Substitutions in a nanobody against a Verrucomicrobiota metallopeptidase family protein

Target, a metallopeptidase family protein from Verrucomicrobiota (possibly a single domain of it): MRLPKYDWPKLERIAGTVVKACLDDLPDEIRDQAGKVTCLYRHYHPNAPHVDPEAMYMLGEYISYGEDSGSIDESGVIALYLGAIAWYCEDEDFVFEDEVQTTFLHELGHHFGWDEEEVEERGL

Starting nanobody (numbered sequentially, not by an antibody scheme): EVQLVESGGGQVETGGSLRLSCQASGSTFSSYLLAWFRQRPGKEREFVATIWGGGGGTTYGSSVKGRFTISRDNAKSTVYLQMNSLKPEDTAVYYCYALTFTSQSWGQGTQVTVSS

Folding the sequences together gives this model.
């Protein structure tokens, strides 16, 4: 199975702009809490496609360095898998920027303690 | 977009208590980050309290910690702010806030007046 290729610098610039806009729109106190999370822009999940073919469909991931995902004092990392997002948008005829925003807010939700049932509703 | 409607504001004497409610429209309420903000006369809007989704934790502004309690009832799609030991400086318009998967929303506000 081969992963689709995209103009990665372009997708990374667009995604970075979208994420910044999301954070800038938050109230200061909420943005400060969200700003403790580092956002990484990757092409695909590292296990895709050879280790785990299903990983090519993973749009994003929240990685907590703490033991309690509901704690606002914990640091964390949001990974956005821009190739998976772009492919999903092509397949569903969605707008890339809108899906980046949706995926980012979804993963940010894990930082604020959203449960896995909401993740499954989005098909992630 | 989620619509938020606050209620429960009013006038109360110093030392009294009041409970604000905010009812949200839309699905997936249990996943929302919910918060209360307030705007005191002549001041900018300020943070009061947050309750995270999924049974997550709560955070309070330093001026209200120990006196105010935020809570949620997911079956009723409602967030509450229990305000105890009220002071004249708590006089403000209180705004409900929600952060969802796709957007953020504000309520129209409810007035709280604490008389001496």
């Amino acid at each position: 199975m081969r992963l689709p290729k995209y103009d990665w610098p372009k997708l990374e610039r667009i995604a970075g702009t979208v994420v910044k806009a999301c954070l800038d729109d938050l109230p200061d106190e909420i943005r400060d809490q969200a700003g403790k999370v580092t956002c990484l822009y990757r092409h695909y999940h590292p296990n895709a496609p050879h280790v785990d073919p299903e990983a090519m469909y993973m749009l994003g991931e929240y990685i907590s360095y703490g033991e309690d995902s509901g704690s606002i004092d914990e640091s964390g990392v949001i990974a956005l898998y821009l190739g998976a997002i772009a492919w999903y948008c092509e397949d569903e005829d969605f707008v890339f920027e809108d899906e980046v925003q949706t995926t980012f807010l979804h993963e940010l939700g894990h930082h604020f303690g959203w449960d896995e049932e909401e993740v499954e509703e989005r098909g992630l | 977009e989620v619509q938020l409607v606050e209620s429960g504001g009013g006038q109360v004497e110093t030392g009294g208590s009041l409970r604000l409610s905010c009812q949200a429209s839309g699905s997936t309420f249990s996943s929302y980050l919910l918060a209360w903000f307030r705007q005191r006369p002549g001041k900018e809007r300020e943070f009061v309290a947050t309750i995270w989704g999924g049974g997550g934790g709560t955070t309070y502004g330093s001026s209200v910690k120990g006196r105010f309690t935020i809570s949620r009832d997911n079956a009723k799609s409602t967030v509450y702010l229990q305000m105890n030991s009220l002071k004249p400086e708590d006089t403000a318009v209180y705004y409900c806030y929600a952060l969802t998967f796709t957007s953020q929303s504000w309520g129209q506000g409810t007035q709280v007046t604490v008389s001496s």

All structures and changes in binding described here were predicted, and none was measured.

1. Changing serine 30 to histidine and serine 31 to isoleucine, both in the binder's CDR1, was predicted to improve binding. Neither new side chain did much at the interface. Ser30 had grazed target Glu118, whereas His30 had no consistent partner, and the backbone hydrogen bond from Ser31 to target Trp114 gave way to a light touch from Ile31. The larger change was that the nanobody shifted on the target. Binder Tyr32 now lay against target Leu108 and Gly109 and hydrogen-bonded to the backbone of Leu105. Seating that ring on a hydrophobic helix face probably supplied the gain, although this variant could not separate the two substitutions. Both were kept, and it became the parent sequence.

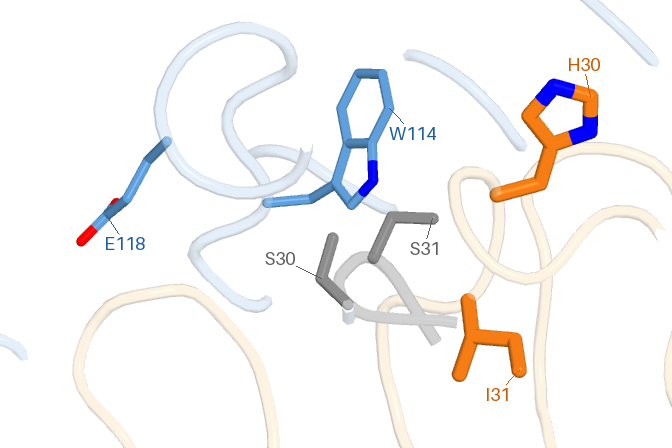
Serine 30 to histidine and serine 31 to isoleucine near target Trp114 and Glu118, with old side chains in gray, new ones in orange and target residues in blue. In every panel, a dashed line is a polar contact in that particular model; the discussion ignores those that don't recur across predictions.

2. Phenylalanine 29 to valine, also in CDR1, left computed binding about where it was. The binder's ring had spread across target Val119, Glu120 and Gly123, while the shorter valine reached only Val119. Elsewhere, binder Gln104 gained a hydrogen bond to target Asp25, and binder Gly54 lost its backbone hydrogen bond to target Arg122. A modest hydrophobic contact seemed sufficient here, unless the other changes offset a loss. The parent sequence kept Phe29.

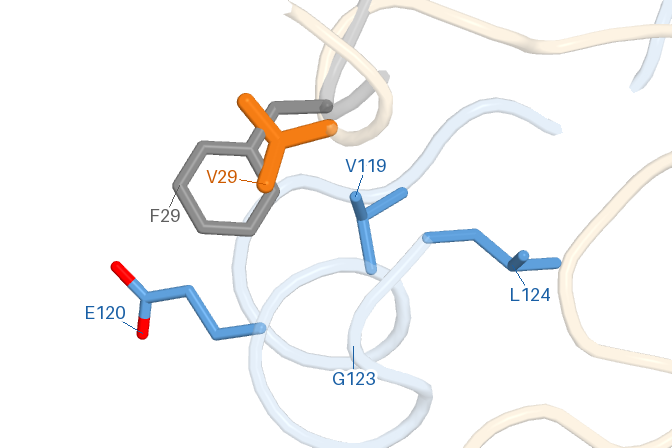
Phenylalanine 29 to valine, with target Val119, Glu120, Gly123 and Leu124.

3. A variant combining isoleucine 31 to serine with tryptophan 52 to lysine, in CDR2, scored below the parent sequence. Binder Trp52 had rested on target Ile72 and Phe112, and lysine retained only Phe112. Ser31 brushed that same phenylalanine instead of Trp114. The nanobody moved again, and although binder Leu99 picked up Phe112, Tyr32 lost its hold on target Leu105, Leu108 and Gly109. Undoing the fit of Tyr32 was a likely cost, as was placing a charge beside hydrophobic residues, but their shares could not be told apart. Neither substitution was kept.

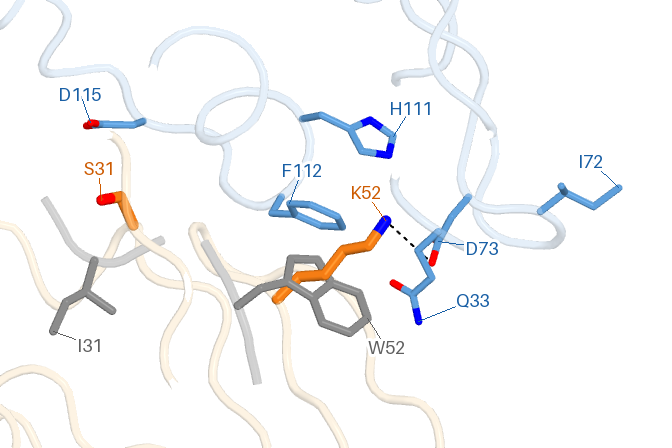
Isoleucine 31 to serine and tryptophan 52 to lysine, with target residues including Gln33, Ile72 and Phe112.

4. With tyrosine 32 to methionine, the design ranked about level with the parent sequence. The binder's tyrosine had contacted target Leu108, Gly109, Phe112 and Trp114 as well as bonding to the backbone of Leu105. Methionine made no such bond and lay against Leu105, Gly109 and Trp114. Binder Gln104 meanwhile engaged target Asp25 and Leu26 more closely, and the bond from Gly54 to target Arg122 disappeared. Since a flexible, nonpolar side chain could stand in, this site appeared to need hydrophobic filling more than a hydrogen bond. Tyr32 stayed for the next variant.

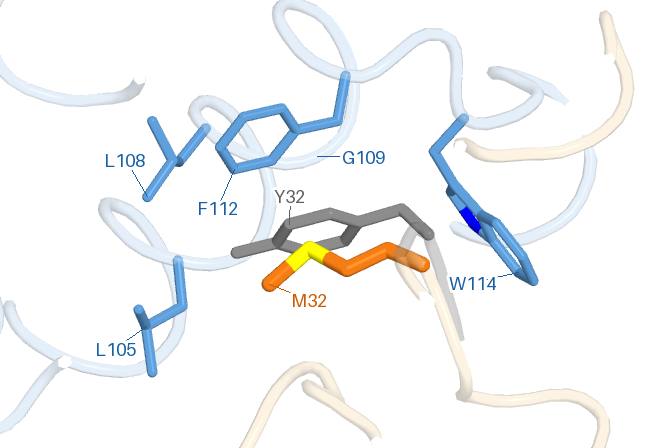
Tyrosine 32 to methionine among target Leu105, Leu108, Gly109, Phe112 and Trp114.

5. Threonine 50 to phenylalanine in CDR2, together with glutamine 104 to tyrosine in CDR3, was predicted to impair binding severely. In the parent sequence, Thr50 had just reached target Ile30, and Gln104 had hydrogen-bonded to the backbone of target Asp25. The variant could not be placed reliably on the target, so there were no new contacts to interpret. Either aromatic ring might have crowded the surface around those residues, but that remained a guess. Both substitutions were dropped.

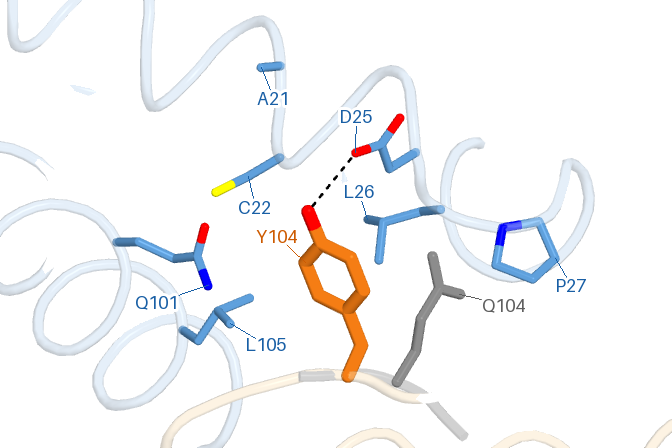
Glutamine 104 to tyrosine, with target residues including Asp25, Leu26 and Pro27.

6. Computed binding fell sharply when isoleucine 31 to threonine was paired with phenylalanine 101 to tryptophan in CDR3. Binder Phe101 had sat against target His106 and Trp114, with Ile31 lightly touching the same tryptophan. No dependable complex emerged for the variant. A bulkier ring at 101 and a more polar side chain at 31 could each have disturbed the fit around Trp114, and this result alone did not say which mattered. The parent sequence was retained.

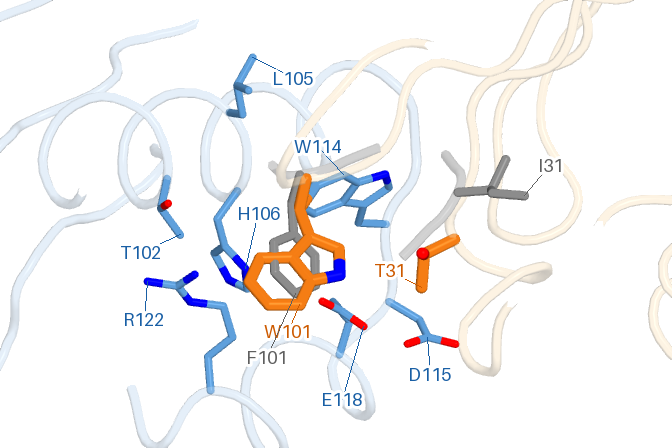
Isoleucine 31 to threonine and phenylalanine 101 to tryptophan, with target residues including His106, Trp114 and Glu118.

7. Histidine 30 to aspartate plus threonine 50 to glycine ranked far lower than the parent sequence. The old contacts did not explain this, since binder His30 had no lasting partner and Thr50 only skimmed target Ile30. The variant's position on the target was too uncertain to analyze. Aspartate might have been repelled by this acidic target, or glycine might have loosened the strand leading into CDR2. Neither was carried forward.

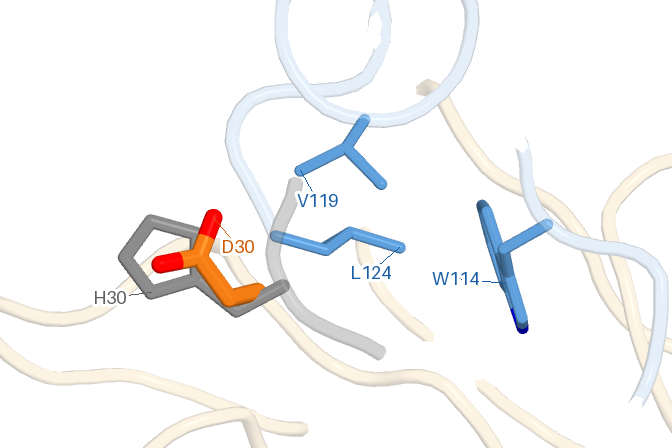
Histidine 30 to aspartate, with target Trp114, Val119 and Leu124.

8. Leucine 99 to isoleucine, in CDR3, was predicted to impair binding. Binder Leu99 had fitted against target Leu26, whereas isoleucine made only glancing contact with Leu26, Ile30 and Phe112. Binder Gln104 lost its hydrogen bond to the backbone of target Asp25 and simply leaned on Asp25 and Leu26. Binder Arg72 was no longer close to the like charge of target Arg122, but that did not rescue the variant. Leucine and isoleucine are equally large, so shape was the likely issue: branching nearer the backbone seemed to suit this spot less well. Leu99 was kept.

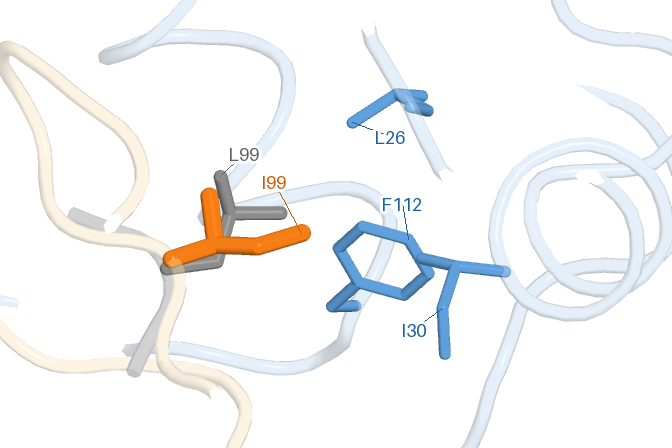
Leucine 99 to isoleucine, facing target Leu26, Ile30 and Phe112.

9. Computed binding went down with glycine 54 to proline in CDR2 and glutamine 104 to aspartate in CDR3. The backbone of binder Gly54 had hydrogen-bonded to the backbone of target Gly113 and to Arg122. Proline, which has no amide hydrogen and restricts the loop, merely rested on Gly113 and Trp114. Asp104 lost the glutamine's bond to the backbone of target Asp25 and stayed loosely beside Asp25, Leu26 and Pro27. Aspartate cannot normally donate that bond and brings a negative charge near another. Either substitution could have caused the drop, and both were discarded.

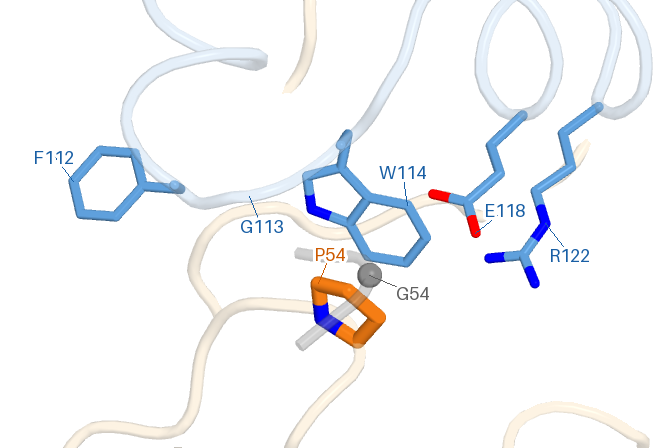
Glycine 54 to proline, with target residues including Gly113, Trp114 and Arg122.

10. Leucine 33 to arginine, at the end of CDR1, scored far below the parent sequence. Binder Leu33 had nestled against target Ile30 and Phe112, and with arginine there the prediction gave no trustworthy binding arrangement. Target Glu29 lay nearby, but the immediate partners of this position were hydrophobic. A long, charged side chain probably could not be accommodated against them, whatever the target's overall acidity. Leu33 remained.

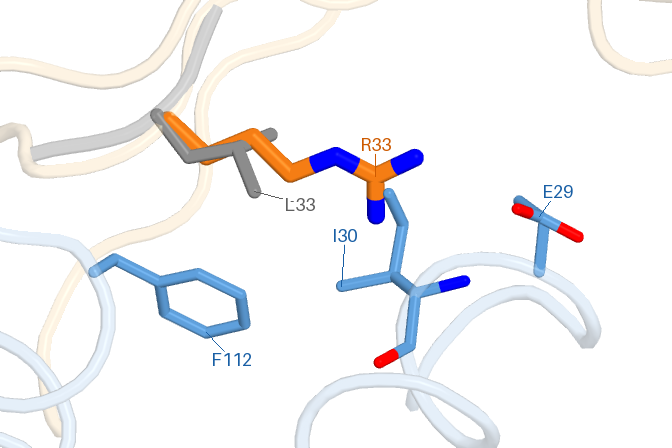
Leucine 33 to arginine, with the variant laid onto the earlier design's pose beside target Glu29, Ile30 and Phe112.

11. On its own, isoleucine 31 to threonine was predicted to impair binding greatly. Thr31 actually made fuller contact with target Trp114 than isoleucine had, but the nanobody shifted. Binder Trp52 gained target Gln33 and Leu99 gained Phe112, while Tyr32 came away from target Leu105, Leu108 and Gly109, as it had in variant 3. This suggested that residue 31 mattered mainly for how it positioned its neighbor. It also meant that threonine could account for much of the drop in variant 6, leaving the effect of tryptophan at 101 unresolved. Ile31 was retained.

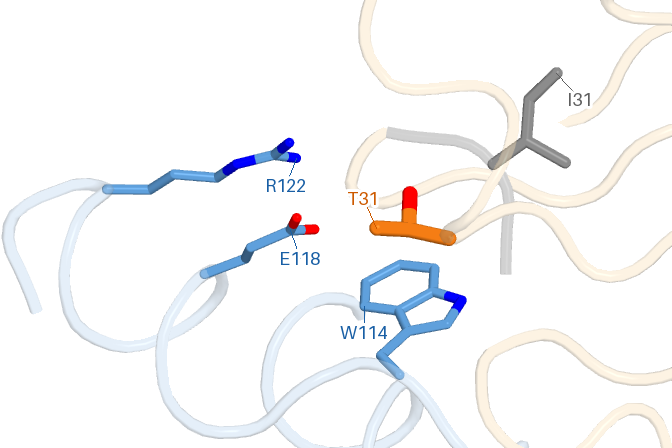
Isoleucine 31 to threonine, with the old binder laid onto the new pose near target Trp114, Glu118 and Arg122.

12. Glycine 54 to alanine made no appreciable difference to computed binding. The binder's backbone hydrogen bonds to target Gly113 and Arg122 were replaced by contact between alanine and target Glu118, and binder Phe29 additionally reached target Leu124. Those bonds were apparently dispensable or easily compensated. Their loss alone was therefore an unlikely explanation for variant 9, where proline's rigidity or Asp104 remained candidates. The parent sequence kept its glycine.

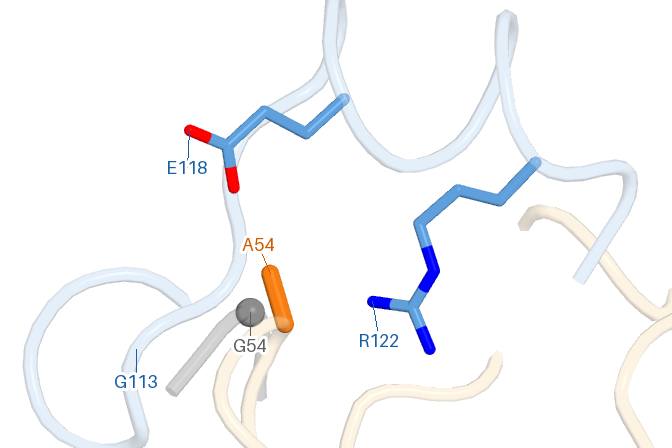
Glycine 54 to alanine, with target Gly113, Glu118 and Arg122.

13. The variant carrying phenylalanine 101 to leucine scored about the same as the parent sequence. Leucine lay against target His106 and Trp114 just as the ring had, and elsewhere only the bond from binder Gly54 to target Arg122 was lost. Although both partners were aromatic, ring stacking did not seem necessary, and a fairly large aliphatic side chain served equally well. Phe101 stayed in place.

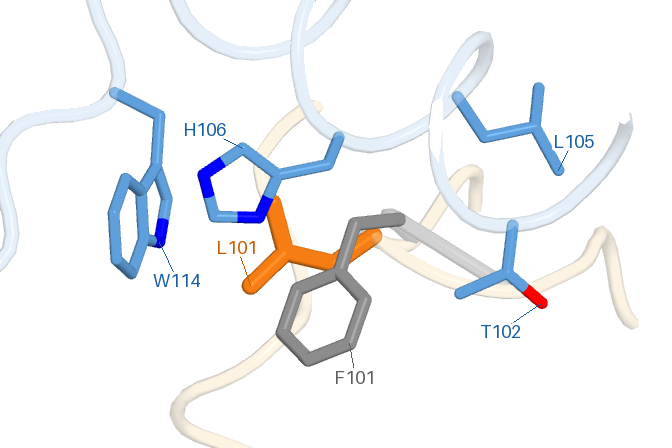
Phenylalanine 101 to leucine, with target Thr102, Leu105, His106 and Trp114.

14. Histidine 30 to tyrosine with isoleucine 31 to valine was predicted to leave binding essentially unchanged. Binder Tyr30, like histidine, found no regular partner, and Val31 kept the faint contact with target Trp114. Binder Gln104 gained a hydrogen bond to target Asp25, and Arg72 no longer sat close to target Arg122. The comparison with variant 11 was useful, because valine and threonine have nearly the same shape and differ by a methyl versus a hydroxyl. Nonpolar character at 31 thus seemed to preserve the pose, with the caveat that position 30 changed too. Neither substitution was adopted.

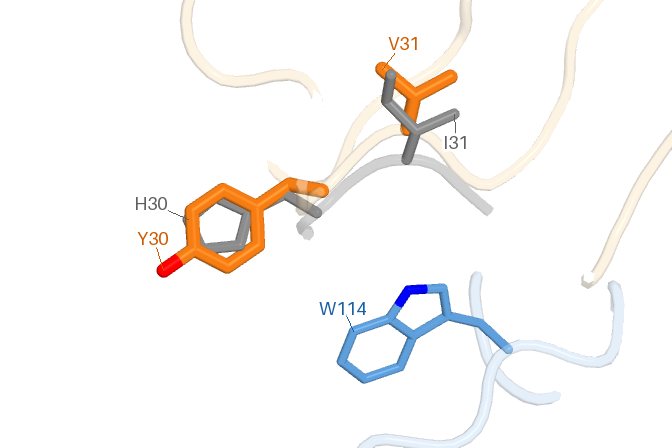
Histidine 30 to tyrosine and isoleucine 31 to valine, near target Trp114.

15. Tyrosine 32 to phenylalanine raised computed binding. Removing the hydroxyl eliminated the hydrogen bond to the backbone of target Leu105, while the ring stayed against Leu108, Gly109, Phe112 and Trp114. The bond from binder Gly54 to target Arg122 also went. Burying a hydroxyl means stripping water from it, and a bond to an already paired helix backbone may not have repaid that cost. This reading also fitted methionine, which shed the hydroxyl but gave up some of the ring's contacts and only broke even. The Phe32 variant became the parent sequence.

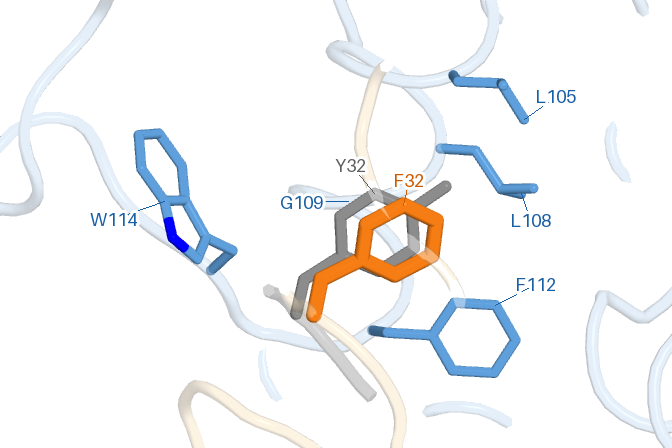
Tyrosine 32 to phenylalanine among target Leu105, Leu108, Gly109, Phe112 and Trp114.

16. Tryptophan 52 to phenylalanine ranked neither clearly higher nor lower than the new parent sequence. The smaller binder ring kept target Ile72 and Phe112 and added Gln33. A single aromatic ring was apparently enough to cover this patch, with no particular need for the indole. Trp52 was left as it was.

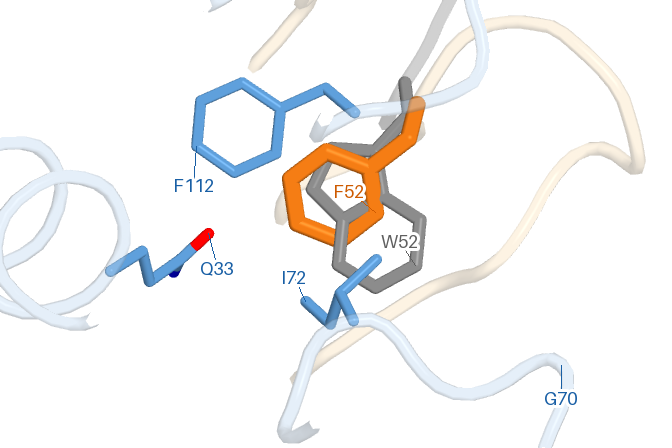
Tryptophan 52 to phenylalanine, with target Gln33, Gly70, Ile72 and Phe112.

17. Together, phenylalanine 32 to aspartate and phenylalanine 101 to histidine sent computed binding far down. Binder Asp32 still touched target Gly109 and Trp114 but lost Leu108 and Phe112. His101 kept His106 and Trp114, and binder Leu99 gained target Phe112. Methionine at 32 had lost the same partners without penalty, so burying a carboxylate in a hydrophobic site was a more plausible cause than the missing contacts. The more polar histidine could have contributed as well, since neither substitution was tested alone. Both were rejected.

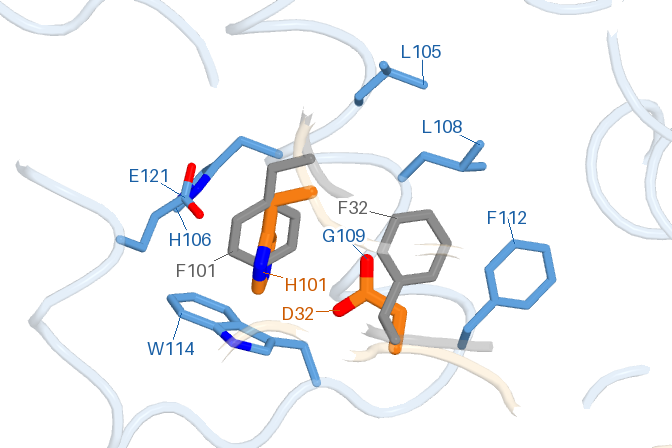
Phenylalanine 32 to aspartate and phenylalanine 101 to histidine, with target residues including His106, Leu108, Gly109, Phe112 and Trp114.

18. A design with leucine 33 to threonine ranked far lower than the parent sequence. The shorter, more polar side chain lost target Phe112 and scarcely reached Ile30. The loss spread to other binder residues, with Phe32 leaving target Leu108 and framework Phe37 leaving Ile30. New contacts from binder Trp52 to target Ile30 and Gln33, and from Phe29 to Arg122, did not make up for it. Taken with the arginine result, this suggested that position 33 needed a leucine-sized hydrophobic group to hold the surrounding contacts together. Leu33 was kept.

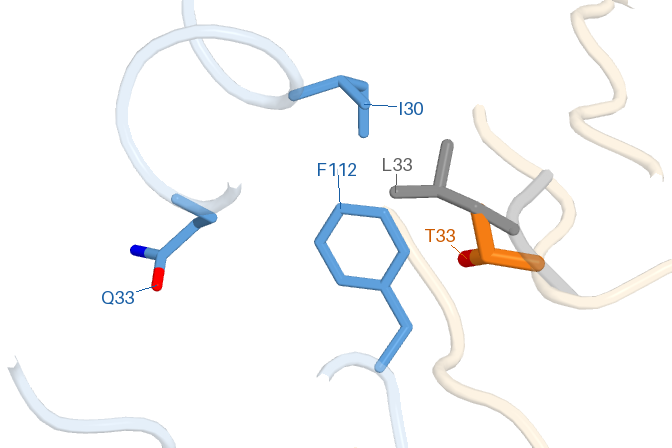
Leucine 33 to threonine, with target Ile30, Gln33 and Phe112.

19. Serine 103 to glycine, in CDR3, was predicted to improve binding. The binder residue only grazed target Leu105 both before and after, so the contacts offered no explanation. Glycine may have let the loop adopt a more comfortable backbone conformation, or it may have removed a poorly placed hydroxyl. The substitution was carried forward.

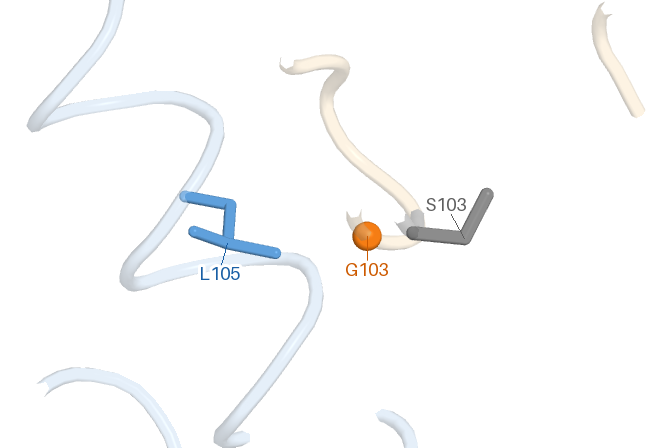
Serine 103 to glycine, next to target Leu105.

The best design overall was variant 19, which scored far above the starting nanobody and had a confidently predicted interface. It carried serine 30 to histidine, serine 31 to isoleucine, tyrosine 32 to phenylalanine and serine 103 to glycine.

Final sequence: EVQLVESGGGQVETGGSLRLSCQASGSTFHIFLLAWFRQRPGKEREFVATIWGGGGGTTYGSSVKGRFTISRDNAKSTVYLQMNSLKPEDTAVYYCYALTFTGQSWGQGTQVTVSS

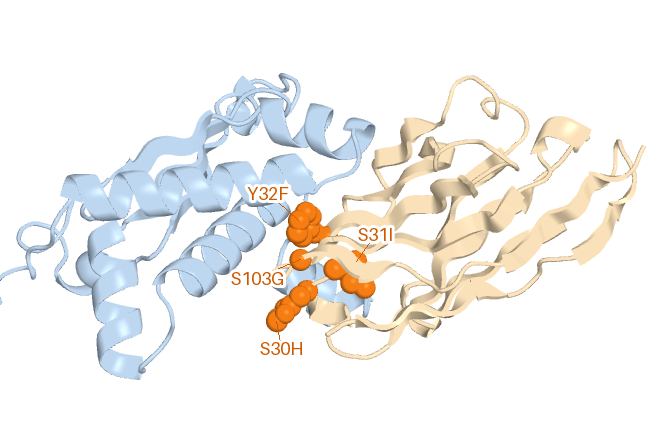
The whole final complex, with the target in pale blue, the binder in pale orange and the side chains that differ from the start as orange spheres.

For this target, the predictions favored a hydrophobic center built on binder positions 32 and 33. Phenylalanine was the best residue tried at 32, covering target Leu105, Leu108, Gly109, Phe112 and Trp114, and leucine at 33 bridged target Ile30 and Phe112. They also favored a nonpolar branched residue at 31, isoleucine or valine, apparently to keep residue 32 seated. Around that center, the preferred binder residues were leucine at 99 against target Leu26, phenylalanine or leucine at 101 against His106 and Trp114, an aromatic ring at 52 against Phe112, and glycine at 103.

In the final model, binder Phe37, Phe47, Tyr97 and Trp106 covered the target stretch from Pro27 to Ile30, though none of them was varied. Hydrogen bonds involving backbone atoms linked binder Phe29 to target Trp114, Gly53 to Phe112, Thr102 to Gln101 and Gln104 to Asp25. Binder positions 29 and 54 tolerated conservative nonpolar replacements.

The predictions argued most directly against threonine at 31, arginine or threonine at 33, and isoleucine at 99. Aspartate at 30, 32 or 104, lysine at 52, proline at 54 and replacements of Thr50 also appeared in lower-ranking variants, but only alongside another substitution, so they called for caution rather than a firm rule. Overall, well-fitted nonpolar side chains were favored over added charge or a buried hydroxyl.